The target is a ferrous iron transporter FeoA-like domain-containing protein from Bacillaceae.

Target sequence: MTLTELKEGESAYITTLEGVQQLVKKRLLHIGLDEGSYVTLHRILPIGGPCLLECSGQMIGIRRKDARKIKVKKI

Starting minibinder: MSKEEKIISNVMEDIFELVEQNMDADDILDYVMKRVKKEKFDSRMLKLFRSVLKEHIDDLEEIKEKSEFFRRFYNALELVEKRIEELLKERQ

Predicted complex (target, then binder):
């Protein structure tokens, strides 16, 4: 499933970033988000807004178009 | 989504991306205002855009101090919202 298919408050592990553009992947790795990361979907901002994730006690924003390419697995 | 909501959605995505690229808020505002002029936003579109901006600003209020990025994103949206409010007042 993709990151955007989570409901608000649900948690999952990132399984792959292969679908994400290289520049975006580099940015995500820089801020500490990688394959195997445990994330919680905090909120999806309305109309054109980013997905807000909690990871390792930090809040991270990801564009919806990039989040659609991030695969996750719920526990 | 309506055609108007799709256009606004794209503008909101662009604001986020420009903040990611470290563009300052004044340059982001200039970009947005050029886009508003190009897309020929009428009063209905401006009111919808203002509503979307306010909703984003409200949702970011709790997290704007959690990082420099979120503070910059919040500030850019607030600056744009203020300018859209001014435009709406000018058209009354």
């Amino acid at each position: 499933m993709t990151l955007t298919e989570l409901k608000e408050g649900e948690s999952a592990y990132i399984t792959t970033l292969e679908g994400v553009q290289q520049l975006v992947k580099k940015r995500l790795l820089h801020i500490g988000l990688d394959e195997g990361s445990y994330v919680t979907l905090h909120r999806i901002l309305p109309i054109g807004g980013p997905c807000l994730l909690e990871c390792s006690g930090q809040m991270i924003g990801i564009r919806r178009k990039d989040a659609r390419k991030i695969k996750v697995k719920k526990i | 989504m309506s055609k108007e909501e799709k256009i606004i959605s794209n503008v909101m995505e662009d604001i986020f991306e420009l903040v990611e690229q470290n563009m300052d808020a004044d340059d982001i505002l200039d970009y947005v205002m050029k886009r508003v002029k190009k897309e020929k936003f009428d009063s209905r579109m401006l009111k919808l855009f203002r509503s979307v901006l306010k909703e984003h600003i409200d949702d970011l209020e709790e997290i704007k101090e959690k990082s420099e990025f979120f503070r910059r994103f919040y500030n850019a949206l607030e600056l744009v919202e203020k300018r859209i409010e001014e435009l709406l007042k000018e058209r009354q």

All structures and binding outcomes here come from computation, not measurement.

The first mutant, I8V, ranks about level with the starting design and is not kept. Ile8, in the binder's first helix, rests against target Ile47, whereas the shorter valine only grazes it. That extra reach apparently contributes little.

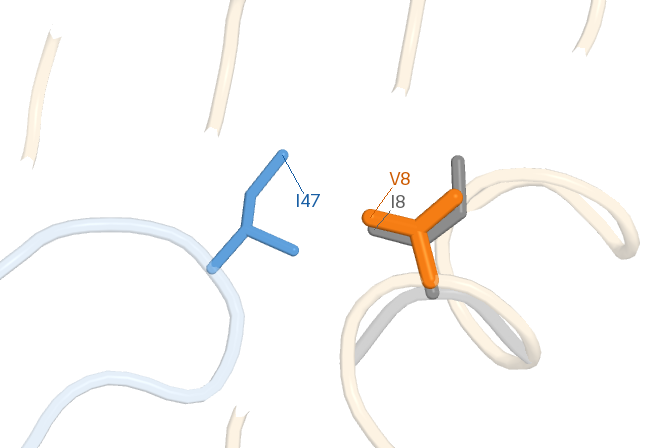
I8V beside target Ile47, with the old side chain in gray, the new one in orange and the target in blue. These views use one predicted model apiece and draw its polar contacts as dashes; the text counts only contacts that most of the models share.

E55D/F70S is predicted to bind worse. Binder Glu55, in helix 3, touches target Pro46, while Phe70, in helix 4, covers target Leu52, Met59 and Ile60. The mutant cannot be placed reliably. Serine would probably leave that hydrophobic patch poorly covered, though either change could contribute.

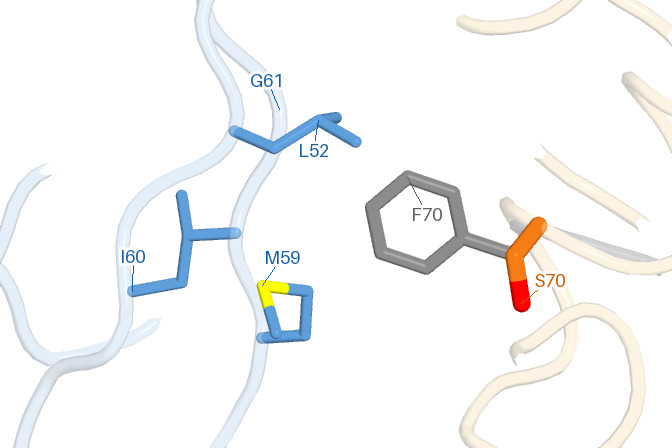
F70S laid onto the earlier design's pose, with target Leu52, Met59, Ile60 and Gly61.

With F73M, predicted binding is weaker. Phe73, also in binder helix 4, lies against target Pro50, and methionine yields no dependable bound model. Aromatic faces pack well on proline rings, an arrangement that a flexible chain may fail to reproduce.

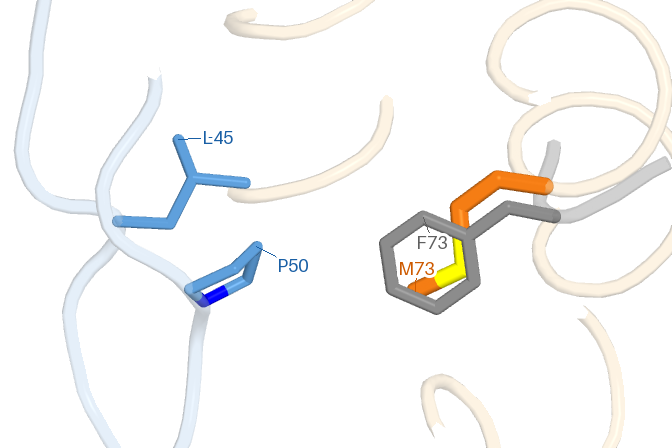
F73M near target Leu45 and Pro50.

The mutant E13A/F16P/E17I ranks far lower. In binder helix 1, Glu13 touches target Gly48, Phe16 spans target Pro50, Gly61 and Arg63, and Glu17 forms a salt bridge with that arginine. How the mutant would sit is uncertain. Proline removes a broad aromatic surface and tends to break helices, making it a likely but unproven cause.

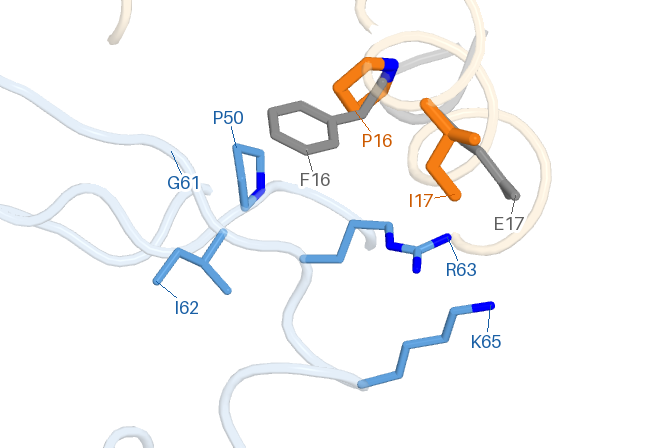
F16P and E17I laid onto the earlier design's pose, near target Pro50, Gly61 and Arg63.

E13R/V52T is expected to hurt. Binder Glu13 and Val52 meet neighboring residues of a target loop, Gly48 and Ile47 respectively. One change reverses a charge, and the other puts a hydroxyl into a nonpolar contact. No reliable complex emerges, and this mutant alone cannot separate their effects.

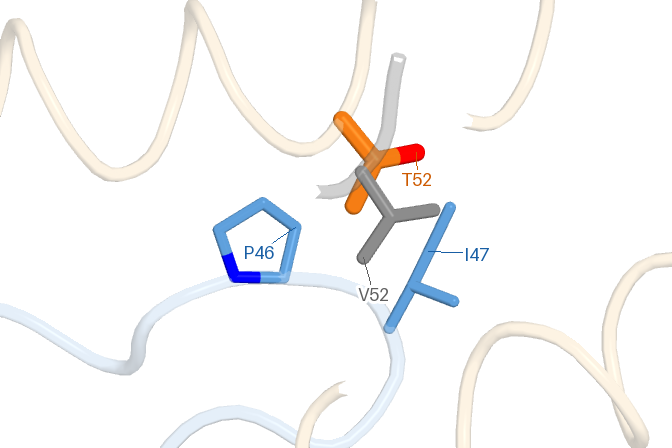
V52T with target Pro46 and Ile47.

On its own, V52T is predicted to be neutral and is not adopted. Threonine, shaped much like valine, keeps the helix 3 contact with target Ile47, although binder Glu5 loses touch with that residue. This points to E13R as the problem in the previous pair, perhaps because a long, positive side chain fits poorly beside the target loop.

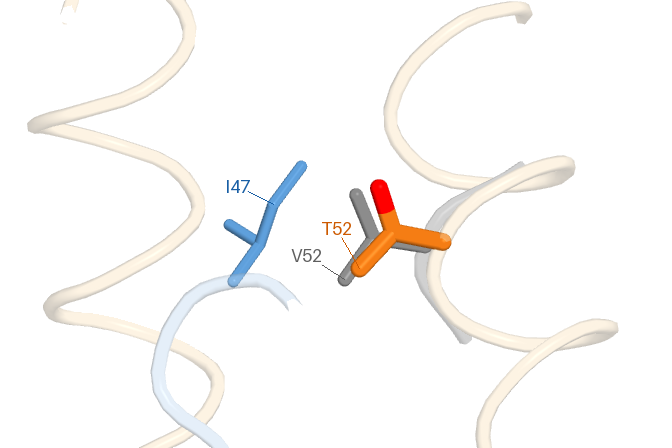
V52T beside target Ile47.

E17V leaves the ranking essentially unchanged and is also set aside. Binder Glu17 both lies against target Arg63 and pairs with its charge, while valine scarcely reaches it. A salt bridge can look important and still be dispensable, possibly because pairing charges costs them favorable interactions with water.

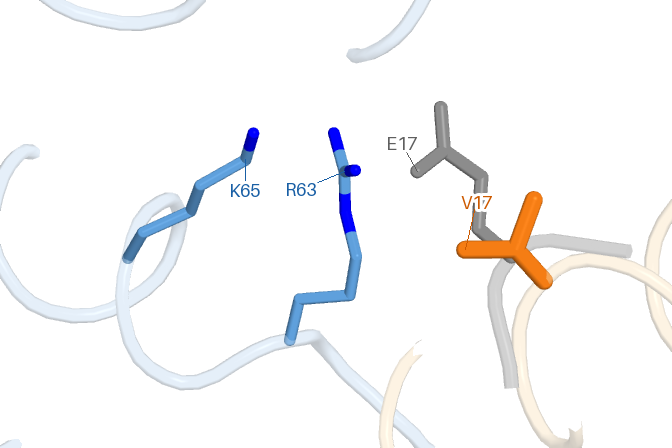
E17V near target Arg63 and Lys65.

The change F70Y is predicted to be deleterious. Binder Phe70 sits on target Leu52, Met59 and Ile60, but the tyrosine mutant has no well-defined placement. This nonpolar patch may lack the room or a hydrogen-bond partner for a hydroxyl. The earlier serine mutant is consistent with a preference for a large, nonpolar side chain.

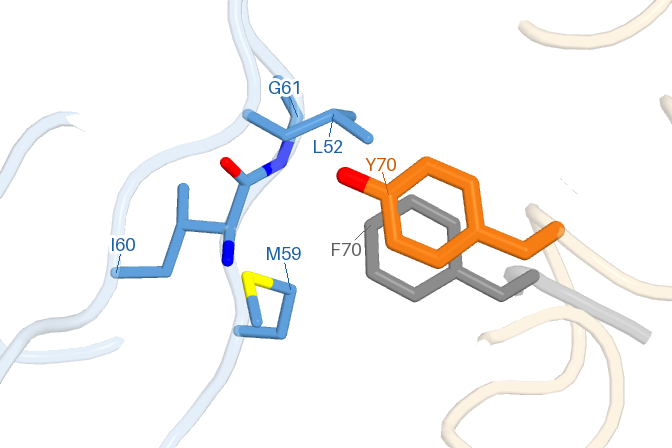
F70Y with target Leu52, Met59, Ile60 and Gly61.

S9A ranks higher and becomes the working design. Ser9, in binder helix 1, touches target Ile47 and hydrogen-bonds to the backbone of target Gly48. Alanine keeps only the Ile47 contact, so the contacts alone do not explain the gain. Alanine favors helices and is easier to bury, which may outweigh the lost bond.

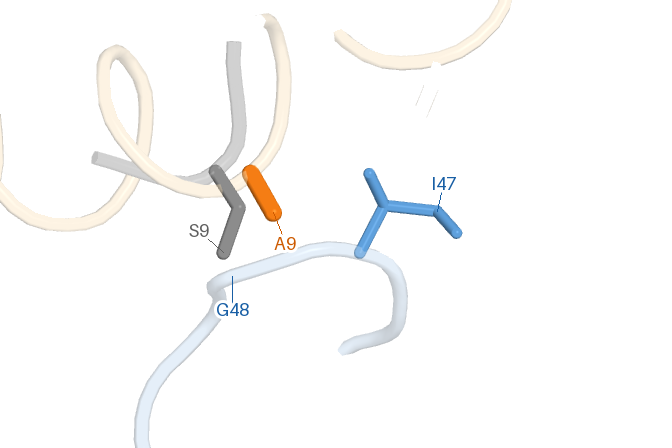
S9A beside target Ile47 and Gly48.

Made on this new background, H56D/D59Y/L60Y is predicted to bind far worse. All three original helix 3 residues contact target Leu45. Binder His56 also touches target Pro46 and hydrogen-bonds to its backbone, and Asp59 pairs with target Arg43. Rebuilding this whole face probably spoils its fit, but there is no trustworthy bound structure, and no single change can be blamed.

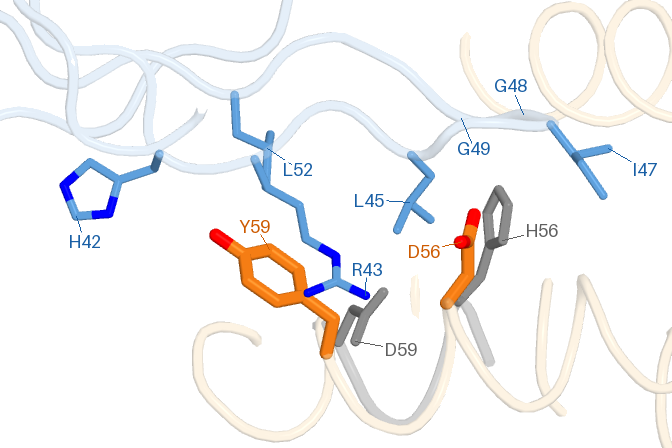
D59Y and H56D near target His42, Arg43, Leu45, Ile47 and Leu52.

Predicted binding is weaker for A9S/E55D. Binder Ser9 regains its hydrogen bond to target Gly48, while the shorter Asp55 loses the contact with target Pro46 and finds no stable replacement. Undoing the favorable alanine could account for the drop, so the cost of E55D remains unclear.

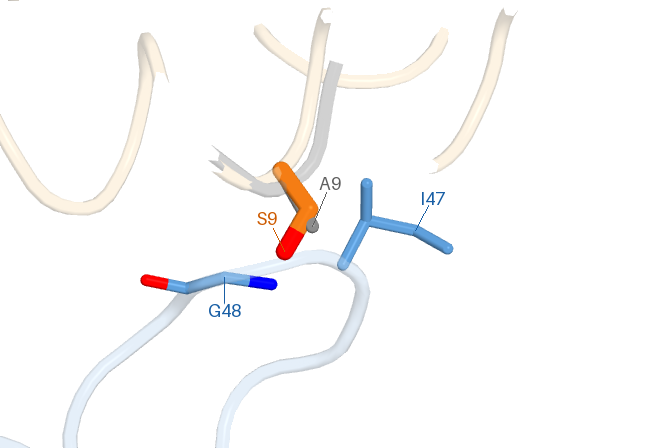
A9S beside target Ile47 and Gly48.

E17D/D59Y is expected to help, and both changes join the working design. Binder Asp17 keeps the salt bridge to target Arg63 but no longer packs against it. Tyr59 gives up the charge pairing with target Arg43, yet still lies against Arg43 and Leu45, reaches target Leu52 and His42, and hydrogen-bonds to the histidine. Binder Phe70 also picks up target Gly61. The ring's wider coverage is a plausible source of the gain, although it is not tested alone. Note that D59Y also belonged to the triple mutant that fared so poorly: a group's outcome need not apply to each member.

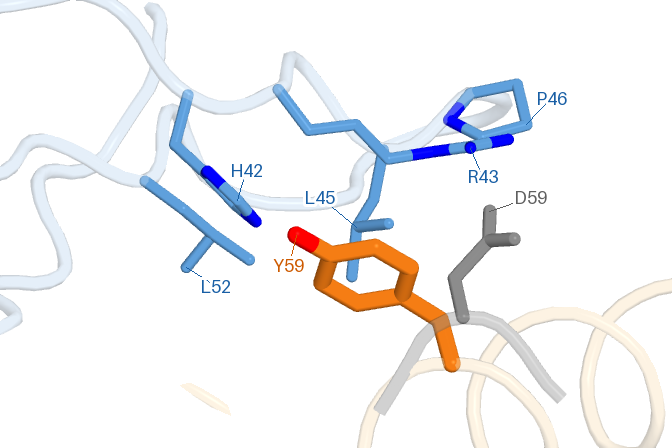
D59Y among target His42, Arg43, Leu45, Pro46 and Leu52.

With E20I, predicted binding is stronger, and the change is carried forward. Glu20, in binder helix 1, touches target Arg27 and forms a salt bridge with it. Isoleucine keeps only the packing, and binder Phe70 loses its contact with target Gly61. Arginine has a hydrocarbon stretch beneath its charged tip, and a nonpolar neighbor may suit that surface better.

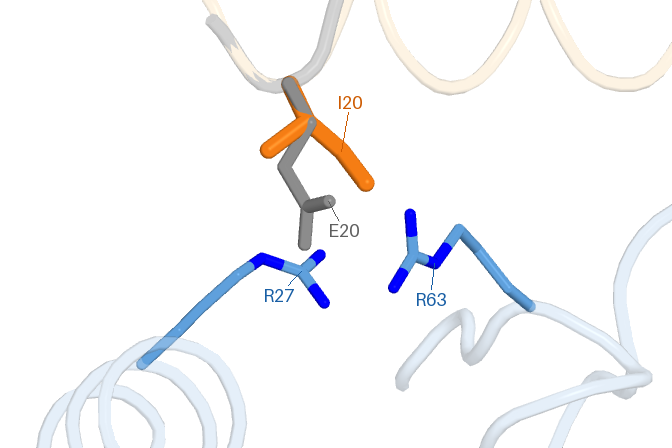
E20I near target Arg27 and Arg63.

I20Q/Y59D ranks lower than the working design. Binder Gln20 still meets target Arg27, and Asp59 restores the salt bridge to target Arg43 but cannot reach target Leu52 as tyrosine does. Both changes replace nonpolar surface with polar groups, and the recovered charge pair apparently does not compensate.

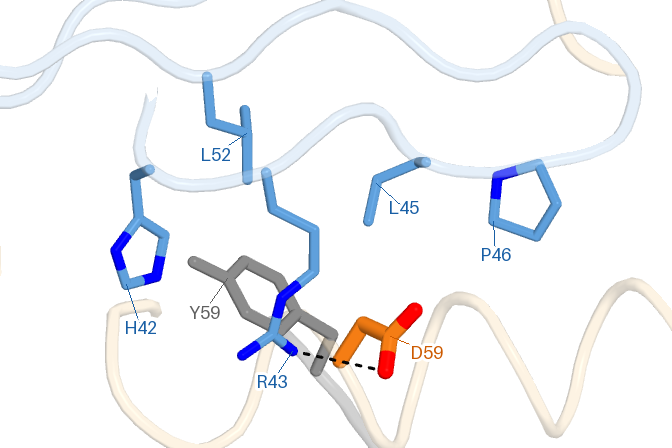
Y59D among target His42, Arg43, Leu45, Pro46 and Leu52.

The mutant I20Q/Y59D/K66R is predicted to bind worse. Binder Gln20 and Asp59 behave as before, and Phe16 loses a contact with target Ile62. In the binder loop after helix 3, Lys66 touches only target Met59. Arginine keeps that contact and adds a salt bridge to target Glu54 and a hydrogen bond to the backbone of target Gly57. Any benefit from these seems too small to offset the accompanying changes.

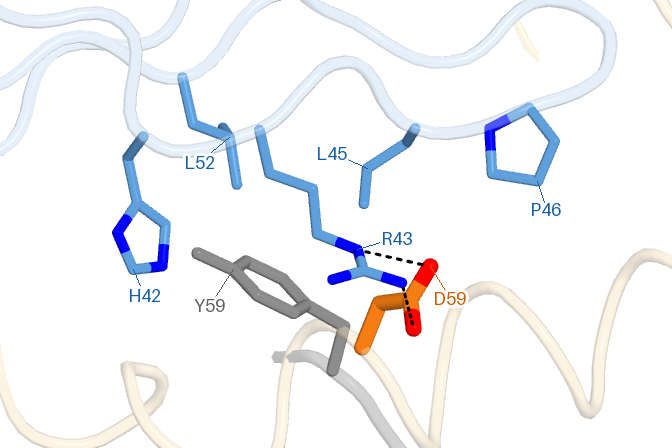
Y59D with target His42, Arg43, Leu45 and Leu52.

E62D/K66R/F73Y is predicted to be beneficial, and all three changes are kept. In the binder loop, Glu62 has no consistent target partner, whereas Asp62 forms a salt bridge with target Arg43. Arg66 again adds links to target Glu54 and Gly57, and Tyr73 preserves the aromatic contact with target Pro50. Binder Ile8 and Glu55 lose their contacts with target Ile47 and Pro46, respectively. The new polar links may drive the gain, since Arg43 now has an acidic partner while binder Tyr59 stays in place, but the individual contributions are unresolved.

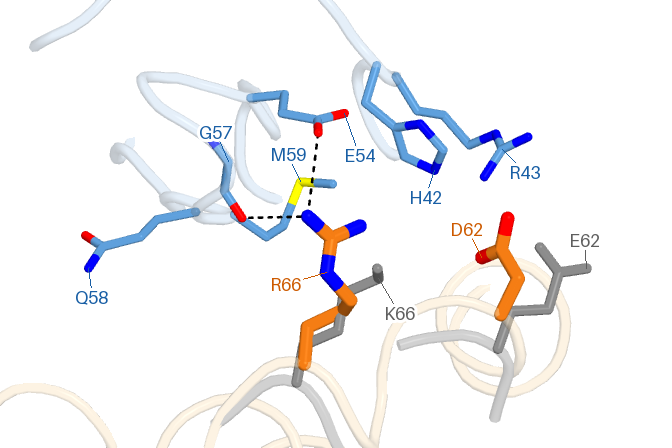
K66R and E62D near target Arg43, Glu54, Gly57 and Met59.

This mutant is the best design overall. It carries S9A/E17D/E20I/D59Y/E62D/K66R/F73Y, ranks far higher than the start and has a confidently predicted interface.

Final sequence: MSKEEKIIANVMEDIFDLVIQNMDADDILDYVMKRVKKEKFDSRMLKLFRSVLKEHIDYLEDIKERSEFFRRYYNALELVEKRIEELLKERQ

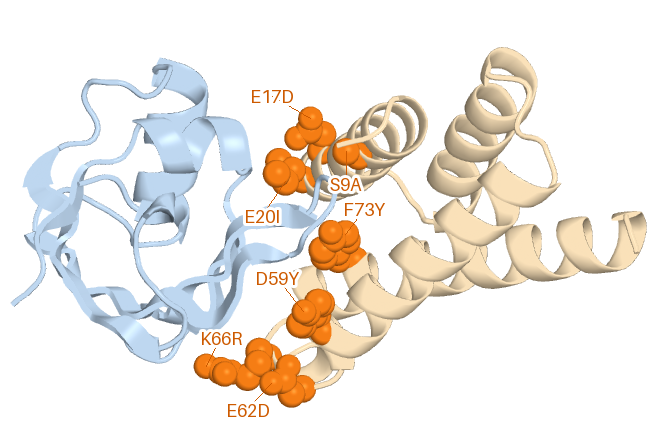
The whole final complex, with the target in pale blue, the binder in pale orange and the side chains that differ from the start as orange spheres.

Against this target, the predictions favor aromatic and nonpolar packing, supported by selected polar links. Binder Phe16 and an aromatic ring at position 73 lie against target Pro50, and Phe70 covers the target's Leu52, Met59 and Ile60. Binder His56, Tyr59 and Leu60 gather around target Leu45, with the histidine also bonding to the neighboring backbone. The clearest gains from single changes come from alanine at position 9, beside target Ile47, and isoleucine at position 20, against target Arg27. Binder Asp62 and Arg66 complement target Arg43 and Glu54, although they, like Tyr59, are supported only in combination with other changes. Binder positions 8, 17 and 52 tolerate some variation.

The predictions disfavor a hydroxyl at binder position 70, methionine in place of the ring at 73, and probably arginine at 13 and proline at 16. They also disfavor rebuilding positions 56, 59 and 60 together with aspartate and two tyrosines. Nor do they reward keeping every hydrogen bond or salt bridge: at positions 9 and 20, a nonpolar side chain of suitable size ranks higher.